Side-chain substitutions in a minibinder against a Flavobacterium PIN domain nuclease

The starting design is an 85-residue helical minibinder that lays its second and third helices against a PIN domain nuclease from Flavobacterium sp. All structures and binding outcomes here are computed, with no experiment behind them.

Target: MYLLDTNAIIDYLNNKLSSETNILMDNISIPQISIATRIELSILPNADEKQIEIINQYISYCTVFELTEDVVLKIIEIRKKYKIRDFDSIIAATALVHKLTLITSDKDFNNIRKLKIIAPNKL

Starting binder: MLDEFEEAVDEIIENAGDESTFNMKAFLLVFQIRRDAYENDKEAIRKALAMAAEVRERAREAGSLEEMKRGLRSAFNDYAAKARQ

Backbone model:
């Protein structure tokens, strides 16, 4: 099962992914995102009001994982071991606690042990 | 559900004013159509995924917003005809 990052979702909705990755994304009936991704999707700098509404409809289909105590403890562990941005630590911790494979193009995640990653194929 | 999806196609064609808005509306609709298929209905899933691929291909090949809109209509009409069989 998968955790999606912001760019994977935006590229999916804008037809920027390969056929193979589109099929993977199409088959995720209940997309799963961290609270960090939920926030990032709502503050996109280049999205107009209509685009934000469409993104909010996609979010309404998602499971949005909360910052439960076990996620918070995992964030602390990650921040002690790795140099990583605040939002990225939330994403990584969420994926590890919930045993999800992270779909991301961000190579900064590759250094985190036990974190499973699939990079989306772009056009 | 086909009637609701057809209404969504009509709304996109009538109201999308640029390519970015068209893309986001069309590909959310494609997601919704795939999501509507029951998990154990492999044929409905295949038909939905085939339509999704066709909408994406036609949108990329189009040279204008109007051509993108015609591609969406054509792909959905083909899907709807097959879904009624």
């Amino acid at each position: 099962m998968y955790l999606l990052d912001t760019n994977a979702i935006i590229d999916y909705l804008n037809n920027k992914l390969s056929s193979e990755t589109n099929i993977l994304m199409d088959n995720i009936s209940i997309p799963q995102i961290s609270i960090a991704t939920r926030i990032e999707l709502s503050i996109l700098p280049n999205a107009d009001e209509k685009q934000i509404e469409i993104i909010n409809q996609y979010i309404s289909y998602c499971t949005v994982f909360e910052l439960t105590e076990d996620v918070v403890l995992k964030i602390i562990e990650i921040r002690k071991k790795y140099k990583i941005r605040d939002f990225d630590s939330i994403i990584a911790a969420t994926a590890l606690v919930h045993k999800l494979t992270l779909i991301t193009s961000d190579k900064d995640f590759n250094n985190i042990r036990k974190l499973k990653i699939i990079a989306p194929n772009k056009l | 559900m086909l009637d609701e999806f057809e209404e969504a196609v009509d709304e996109i064609i009538e109201n999308a004013g640029d390519e970015s808005t068209f893309n986001m509306k069309a590909f959310l609709l494609v997601f919704q159509i795939r999501r509507d298929a029951y998990e154990n209905d492999k044929e409905a899933i295949r038909k939905a995924l085939a339509m999704a691929a066709e909408v994406r291909e036609r949108a990329r090949e189009a040279g204008s917003l109007e051509e993108m809109k015609r591609g969406l209509r054509s792909a959905f009409n083909d899907y709807a005809a097959k879904a009624r069989q």

The binder's second helix sets M24, F27, L28 and F31 against a largely hydrophobic surface that includes target Y12, L13, I54, Y58 and Y61. Its third helix adds L49, R56 and R60 along a more polar stretch around target N15, D26 and N27. Each variant is built on the best design so far, the incumbent, and compared with it.

F31L/R56Y changes both helices. Binder F31 rests against target Y12, P31, Y58 and Y61, while binder R56 touches target N15 and N22 and forms a salt bridge with D26. The predicted call is much worse. The variant finds no reliable placement on the target. Losing either the aromatic ring or the charge pair could be responsible.

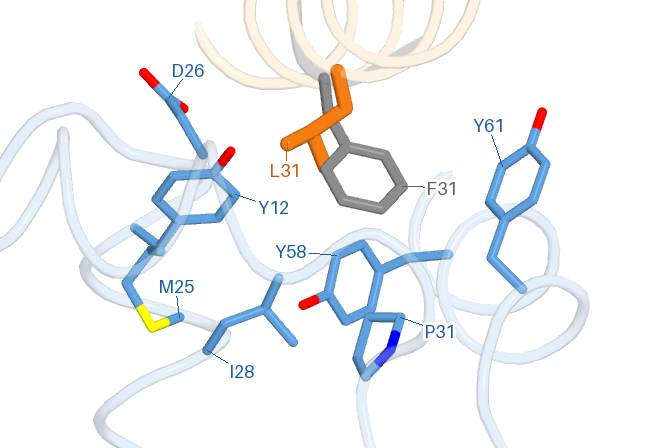
F31L overlaid on the earlier pose near target Y12, P31, Y58 and Y61, with the old side chain gray, the new one orange and target residues blue. The close-ups each come from a single predicted structure, whose polar contacts are dashed; some don't hold up in repeat predictions, and the text doesn't count them.

L28N replaces a binder leucine nestled against target I54, Q57 and Y58. In the model, it impairs binding severely. The asparagine still touches I54 and hydrogen-bonds to Q57, but no longer reaches Y58. A polar amide is probably a poor trade for leucine's hydrophobic surface here.

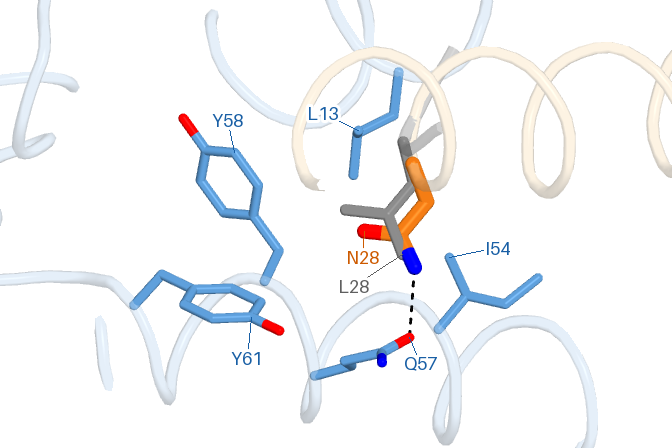
L28N with target I54, Q57 and Y58.

F31H/R34A alters the same binder phenylalanine, along with an arginine that hydrogen-bonds to target N27. This binder is likely far looser than the incumbent. Histidine keeps target P31, Y58 and Y61 but loses Y12, and alanine only grazes D26. The smaller, more polar ring may fill the site poorly, though this pair cannot separate the two effects.

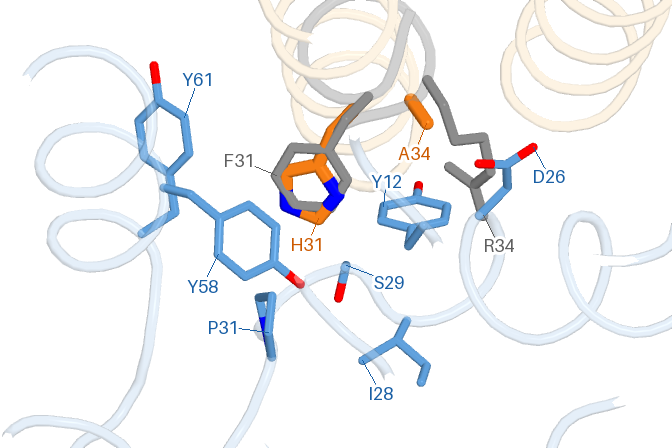
F31H/R34A with target Y12, D26, P31, Y58 and Y61.

L49P changes a leucine in the binder's third helix that leans on target D26 and N27. It makes for a much worse predicted binder. Proline holds no lasting contact, and binder R56 and R60 each lose an interaction with target N15. Since proline cannot donate a backbone hydrogen bond, it may also distort the helix carrying those arginines.

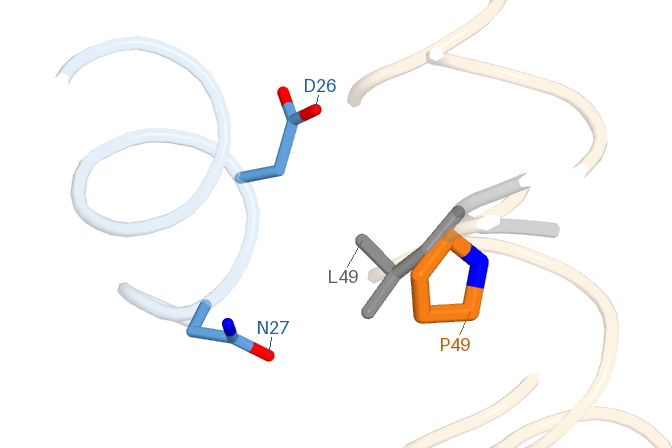
L49P with target D26 and N27.

T21S trims a binder threonine that just brushes target Q51 and I54. Computed affinity declines relative to the incumbent. Serine has no consistent partner, and several contacts shift elsewhere. So marginal an original contact does not really explain the drop.

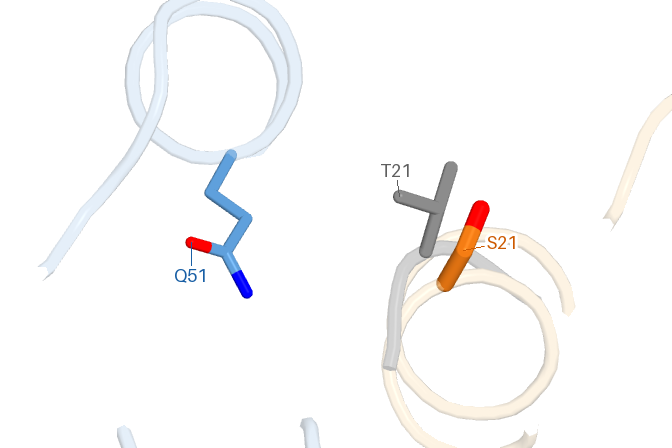
T21S with target Q51.

F27Y/R56A adds a hydroxyl to the binder ring lying on target L13 and N15, and removes the arginine paired with target D26. The predicted verdict is a large impairment. Tyrosine gains target Y12 and a hydrogen bond to N15, while alanine keeps only its backbone bond to N15. The missing salt bridge is a plausible cause, but the tyrosine could contribute.

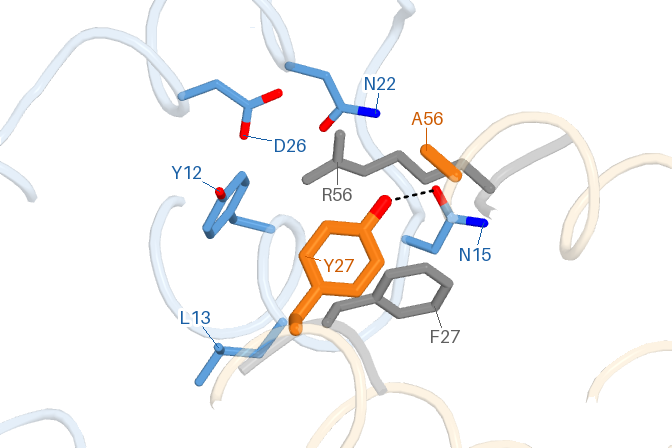
F27Y/R56A with target Y12, L13, N15, N22 and D26.

F31W enlarges the binder ring that sits among target Y12, P31, Y58 and Y61. The predicted call is better, and this variant becomes the incumbent. Tryptophan keeps those neighbors, extends to target D26 and S29, and hydrogen-bonds to the backbone of target I28. The indole probably fills the site more completely while offering an NH that phenylalanine lacks. That preference for bulk fits the poor showing of the leucine and histidine variants.

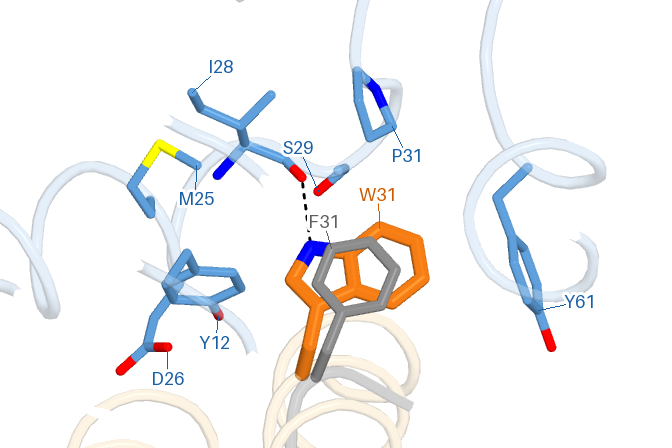
F31W with target Y12, D26, I28, S29, P31 and Y61.

R35E reverses the charge of a binder residue that hydrogen-bonds to the backbone of target S29 and lies against S29 and Y61. Modelled binding suffers badly. Glutamate retains only Y61, and binder W31 loses its bond to target I28. A carboxylate cannot replace arginine as a donor to a backbone carbonyl, which likely unsettles this corner.

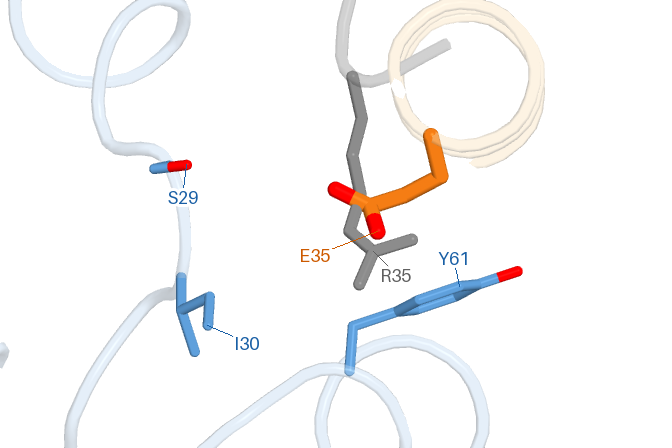
R35E with target S29, I30 and Y61.

E39D/L49F shortens a binder loop glutamate that hydrogen-bonds to target S29 in the incumbent, and enlarges the leucine on target D26 and N27. The result is likely a far looser binder. Aspartate loses the bond, while phenylalanine keeps both of leucine's partners. Lost reach or added bulk could each explain it.

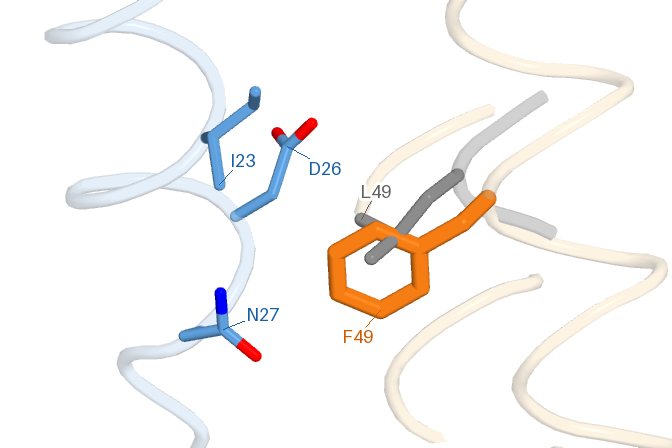
L49F with target I23, D26 and N27.

F27Y/Q32V revisits the binder ring on target L13 and N15, and replaces a glutamine that hydrogen-bonds to target Y61. The pair makes for a worse predicted binder. Tyrosine bonds to N15 and touches target N14, which binder N23 and M24 no longer contact. Valine meets Y61 without a hydrogen bond. Crowding near N14 or that missing bond may be the cost.

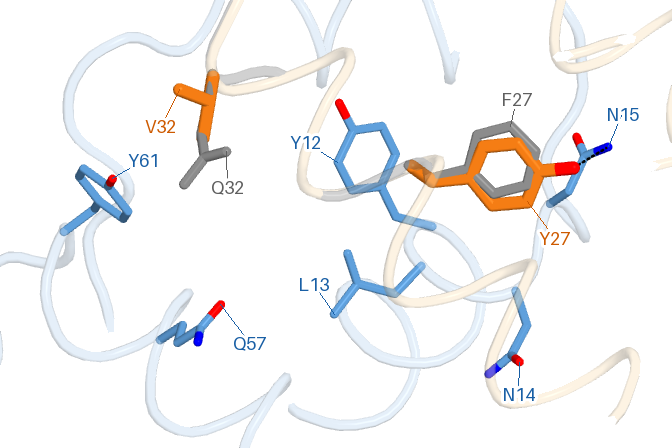
F27Y/Q32V with target L13, N14, N15 and Y61.

K25I/R60A replaces a binder lysine resting on target I54 and an arginine that hydrogen-bonds to target N15 and the backbone of N15 and L17. Computed affinity falls steeply. Isoleucine keeps I54, but alanine scarcely reaches N15. The lost arginine bonds are the likelier cause, although neither substitution is tried alone.

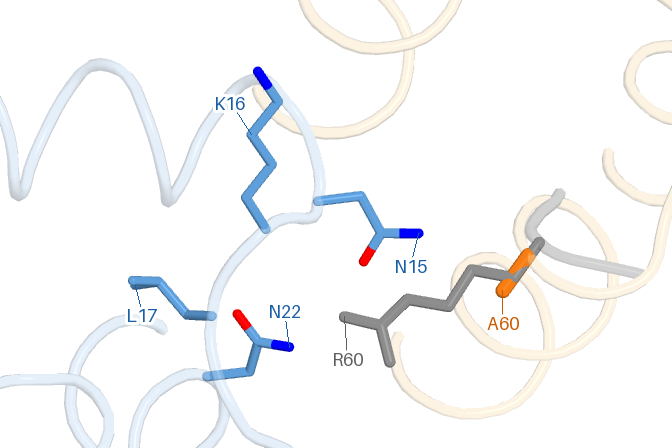
R60A with target N15, K16, L17 and N22.

T21V/L28A changes the binder threonine at the edge of target Q51 and I54, plus the leucine on I54, Q57 and Y58. The predicted verdict is severe impairment, and no dependable binding arrangement emerges. Alanine probably leaves a hydrophobic gap, consistent with L28N, but T21S shows that position 21 is sensitive too.

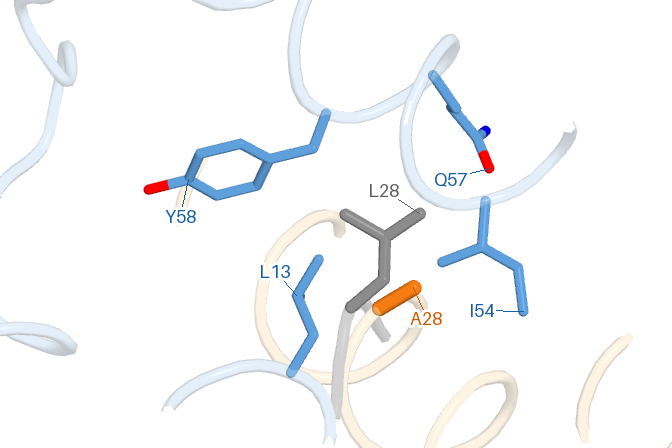
L28A with target L13, I54, Q57 and Y58.

L28P/R60Y swaps that same binder leucine and the arginine bonded to target N15 and L17. The predicted call is much worse, with the binder's placement left uncertain. Proline may disrupt the main contact helix, and tyrosine is unlikely to reproduce arginine's spread of hydrogen bonds.

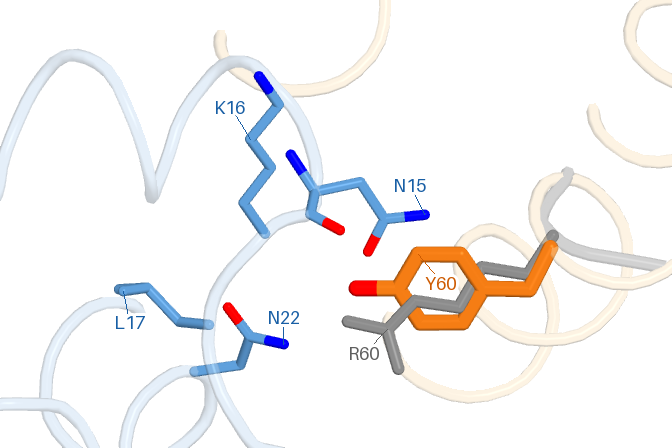
R60Y overlaid on the earlier pose near target N15, K16, L17 and N22.

F27S/Y38Q shrinks the binder ring on target L13 and N15, and replaces a loop tyrosine that has no steady partner. The pair improves predicted binding and becomes the incumbent. Serine hydrogen-bonds to the backbone of target Y12 and L13, while glutamine stays free. Binder R56 also gains a bond to target Y12, and binder N23 reaches N15. A small hydroxyl side chain may let the helix nestle closer, though the credit belongs to both substitutions together.

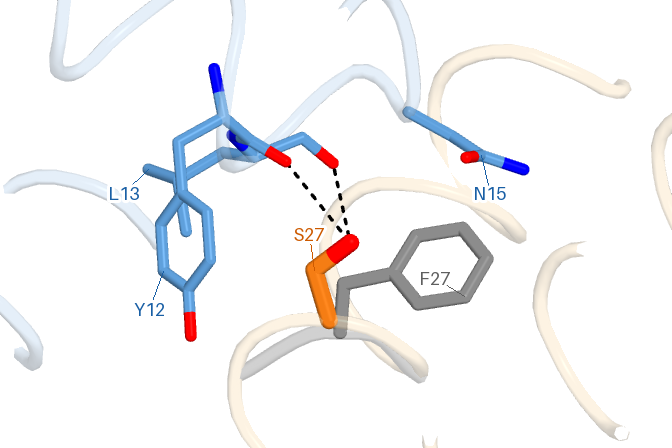
F27S with target Y12, L13 and N15.

R34V replaces the binder arginine that touches target D26 and hydrogen-bonds to N27. This binder is likely on par with the incumbent, so the substitution is not carried forward. Valine keeps D26, and binder Q38 picks up a bond to the backbone of target N27, perhaps compensating. Arginine seems dispensable here, at least with Q38 present.

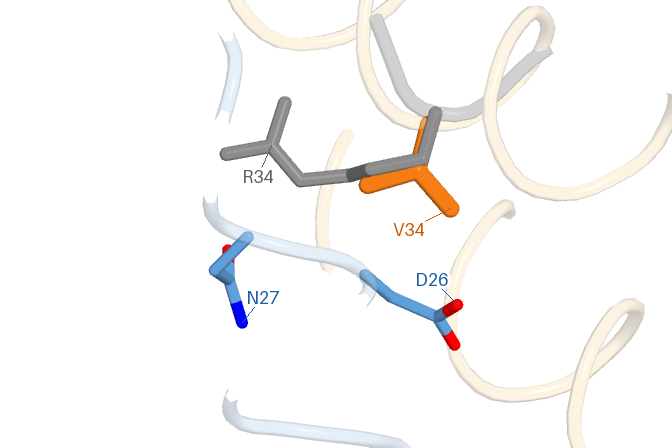
R34V with target D26 and N27.

K25E/L49P changes the binder lysine on target I54 and the leucine on target D26 and N27. It makes for a worse predicted binder. Glutamate keeps I54 and forms a salt bridge with target K50, while proline again loses steady contact. The drop is smaller than with L49P alone, so the bridge may help, but the parent designs also differ.

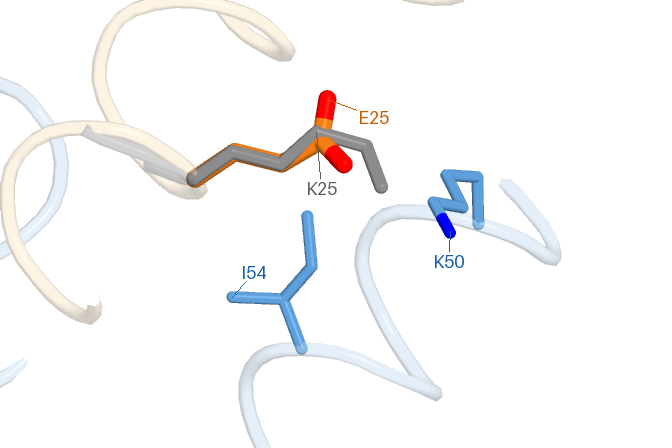
K25E with target K50 and I54.

A52K lengthens a binder alanine that only skims target D26. Computed affinity declines sharply. Lysine forms a salt bridge with D26 and a hydrogen bond to target Y12, but binder W31 loses D26 and binder R56 loses its bond to Y12. The new side chain probably competes for partners that are already well served.

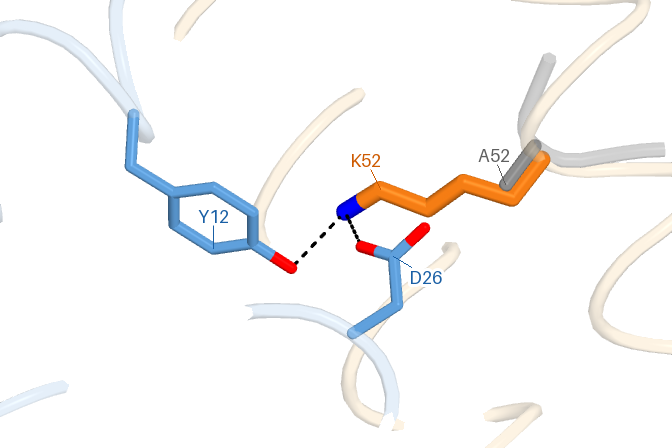
A52K with target Y12 and D26.

M24Q/R56E replaces a binder methionine tucked among target L13, N14, Q51, I54 and I55, and the arginine engaging target Y12, N15, N22 and D26. The predicted verdict is a large impairment, with no trustworthy fit to the target. Glutamine brings polarity into a largely hydrophobic site and glutamate would face the like charge of D26, so either could be to blame.

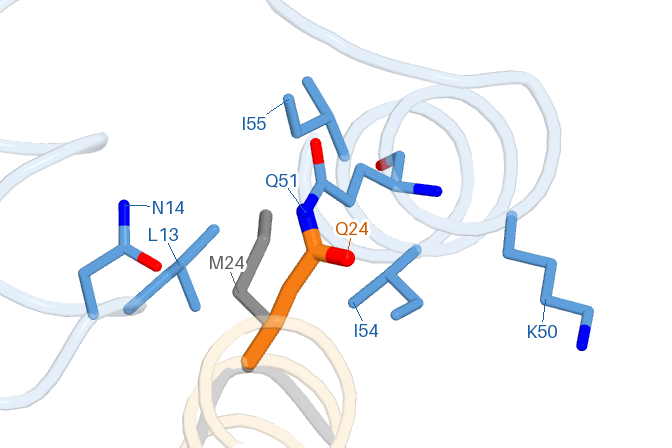
M24Q overlaid on the earlier pose near target L13, N14, Q51, I54 and I55.

The best design overall carries F27S/F31W/Y38Q. Its predicted binding is far better than that of the starting design, and its interface is modelled with confidence.

Final binder: MLDEFEEAVDEIIENAGDESTFNMKASLLVWQIRRDAQENDKEAIRKALAMAAEVRERAREAGSLEEMKRGLRSAFNDYAAKARQ

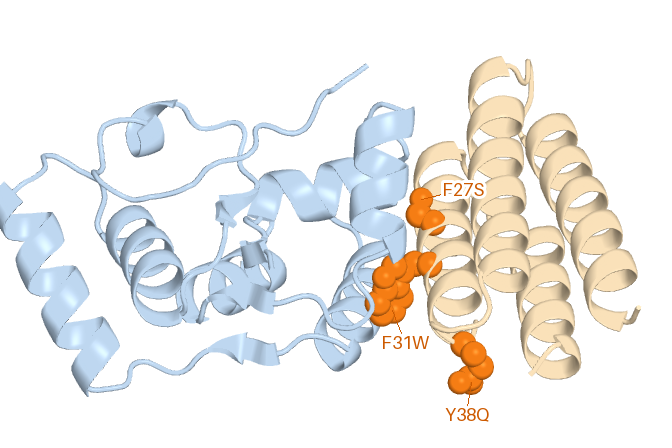
The final complex, with the target pale blue, the binder pale orange and the side chains that differ from the start as orange spheres.

For this target, the predictions favor a hydrophobic center on the binder's second helix. They want tryptophan at binder position 31, among the target's tyrosines and bonded to the backbone of target I28, and leucine at binder 28, against target I54 and Y58. Binder M24 looks worth keeping beside them, though it is only changed as part of a pair. At binder 27, serine reaching the target backbone is favored together with Q38, whereas both variants with tyrosine at 27 lose ground.

Around that center, the predictions favor arginines that donate hydrogen bonds: binder R35 to the backbone of target S29 and, on evidence from paired substitutions, binder R56 at target D26 and R60 at target N15. They also favor keeping binder T21, L49 and the small A52, while binder 34 tolerates valine. The changes to avoid are proline in the contact helices, a small or polar residue at binder 28, a negative charge at binder 35, and a long side chain whose new salt bridge displaces existing contacts.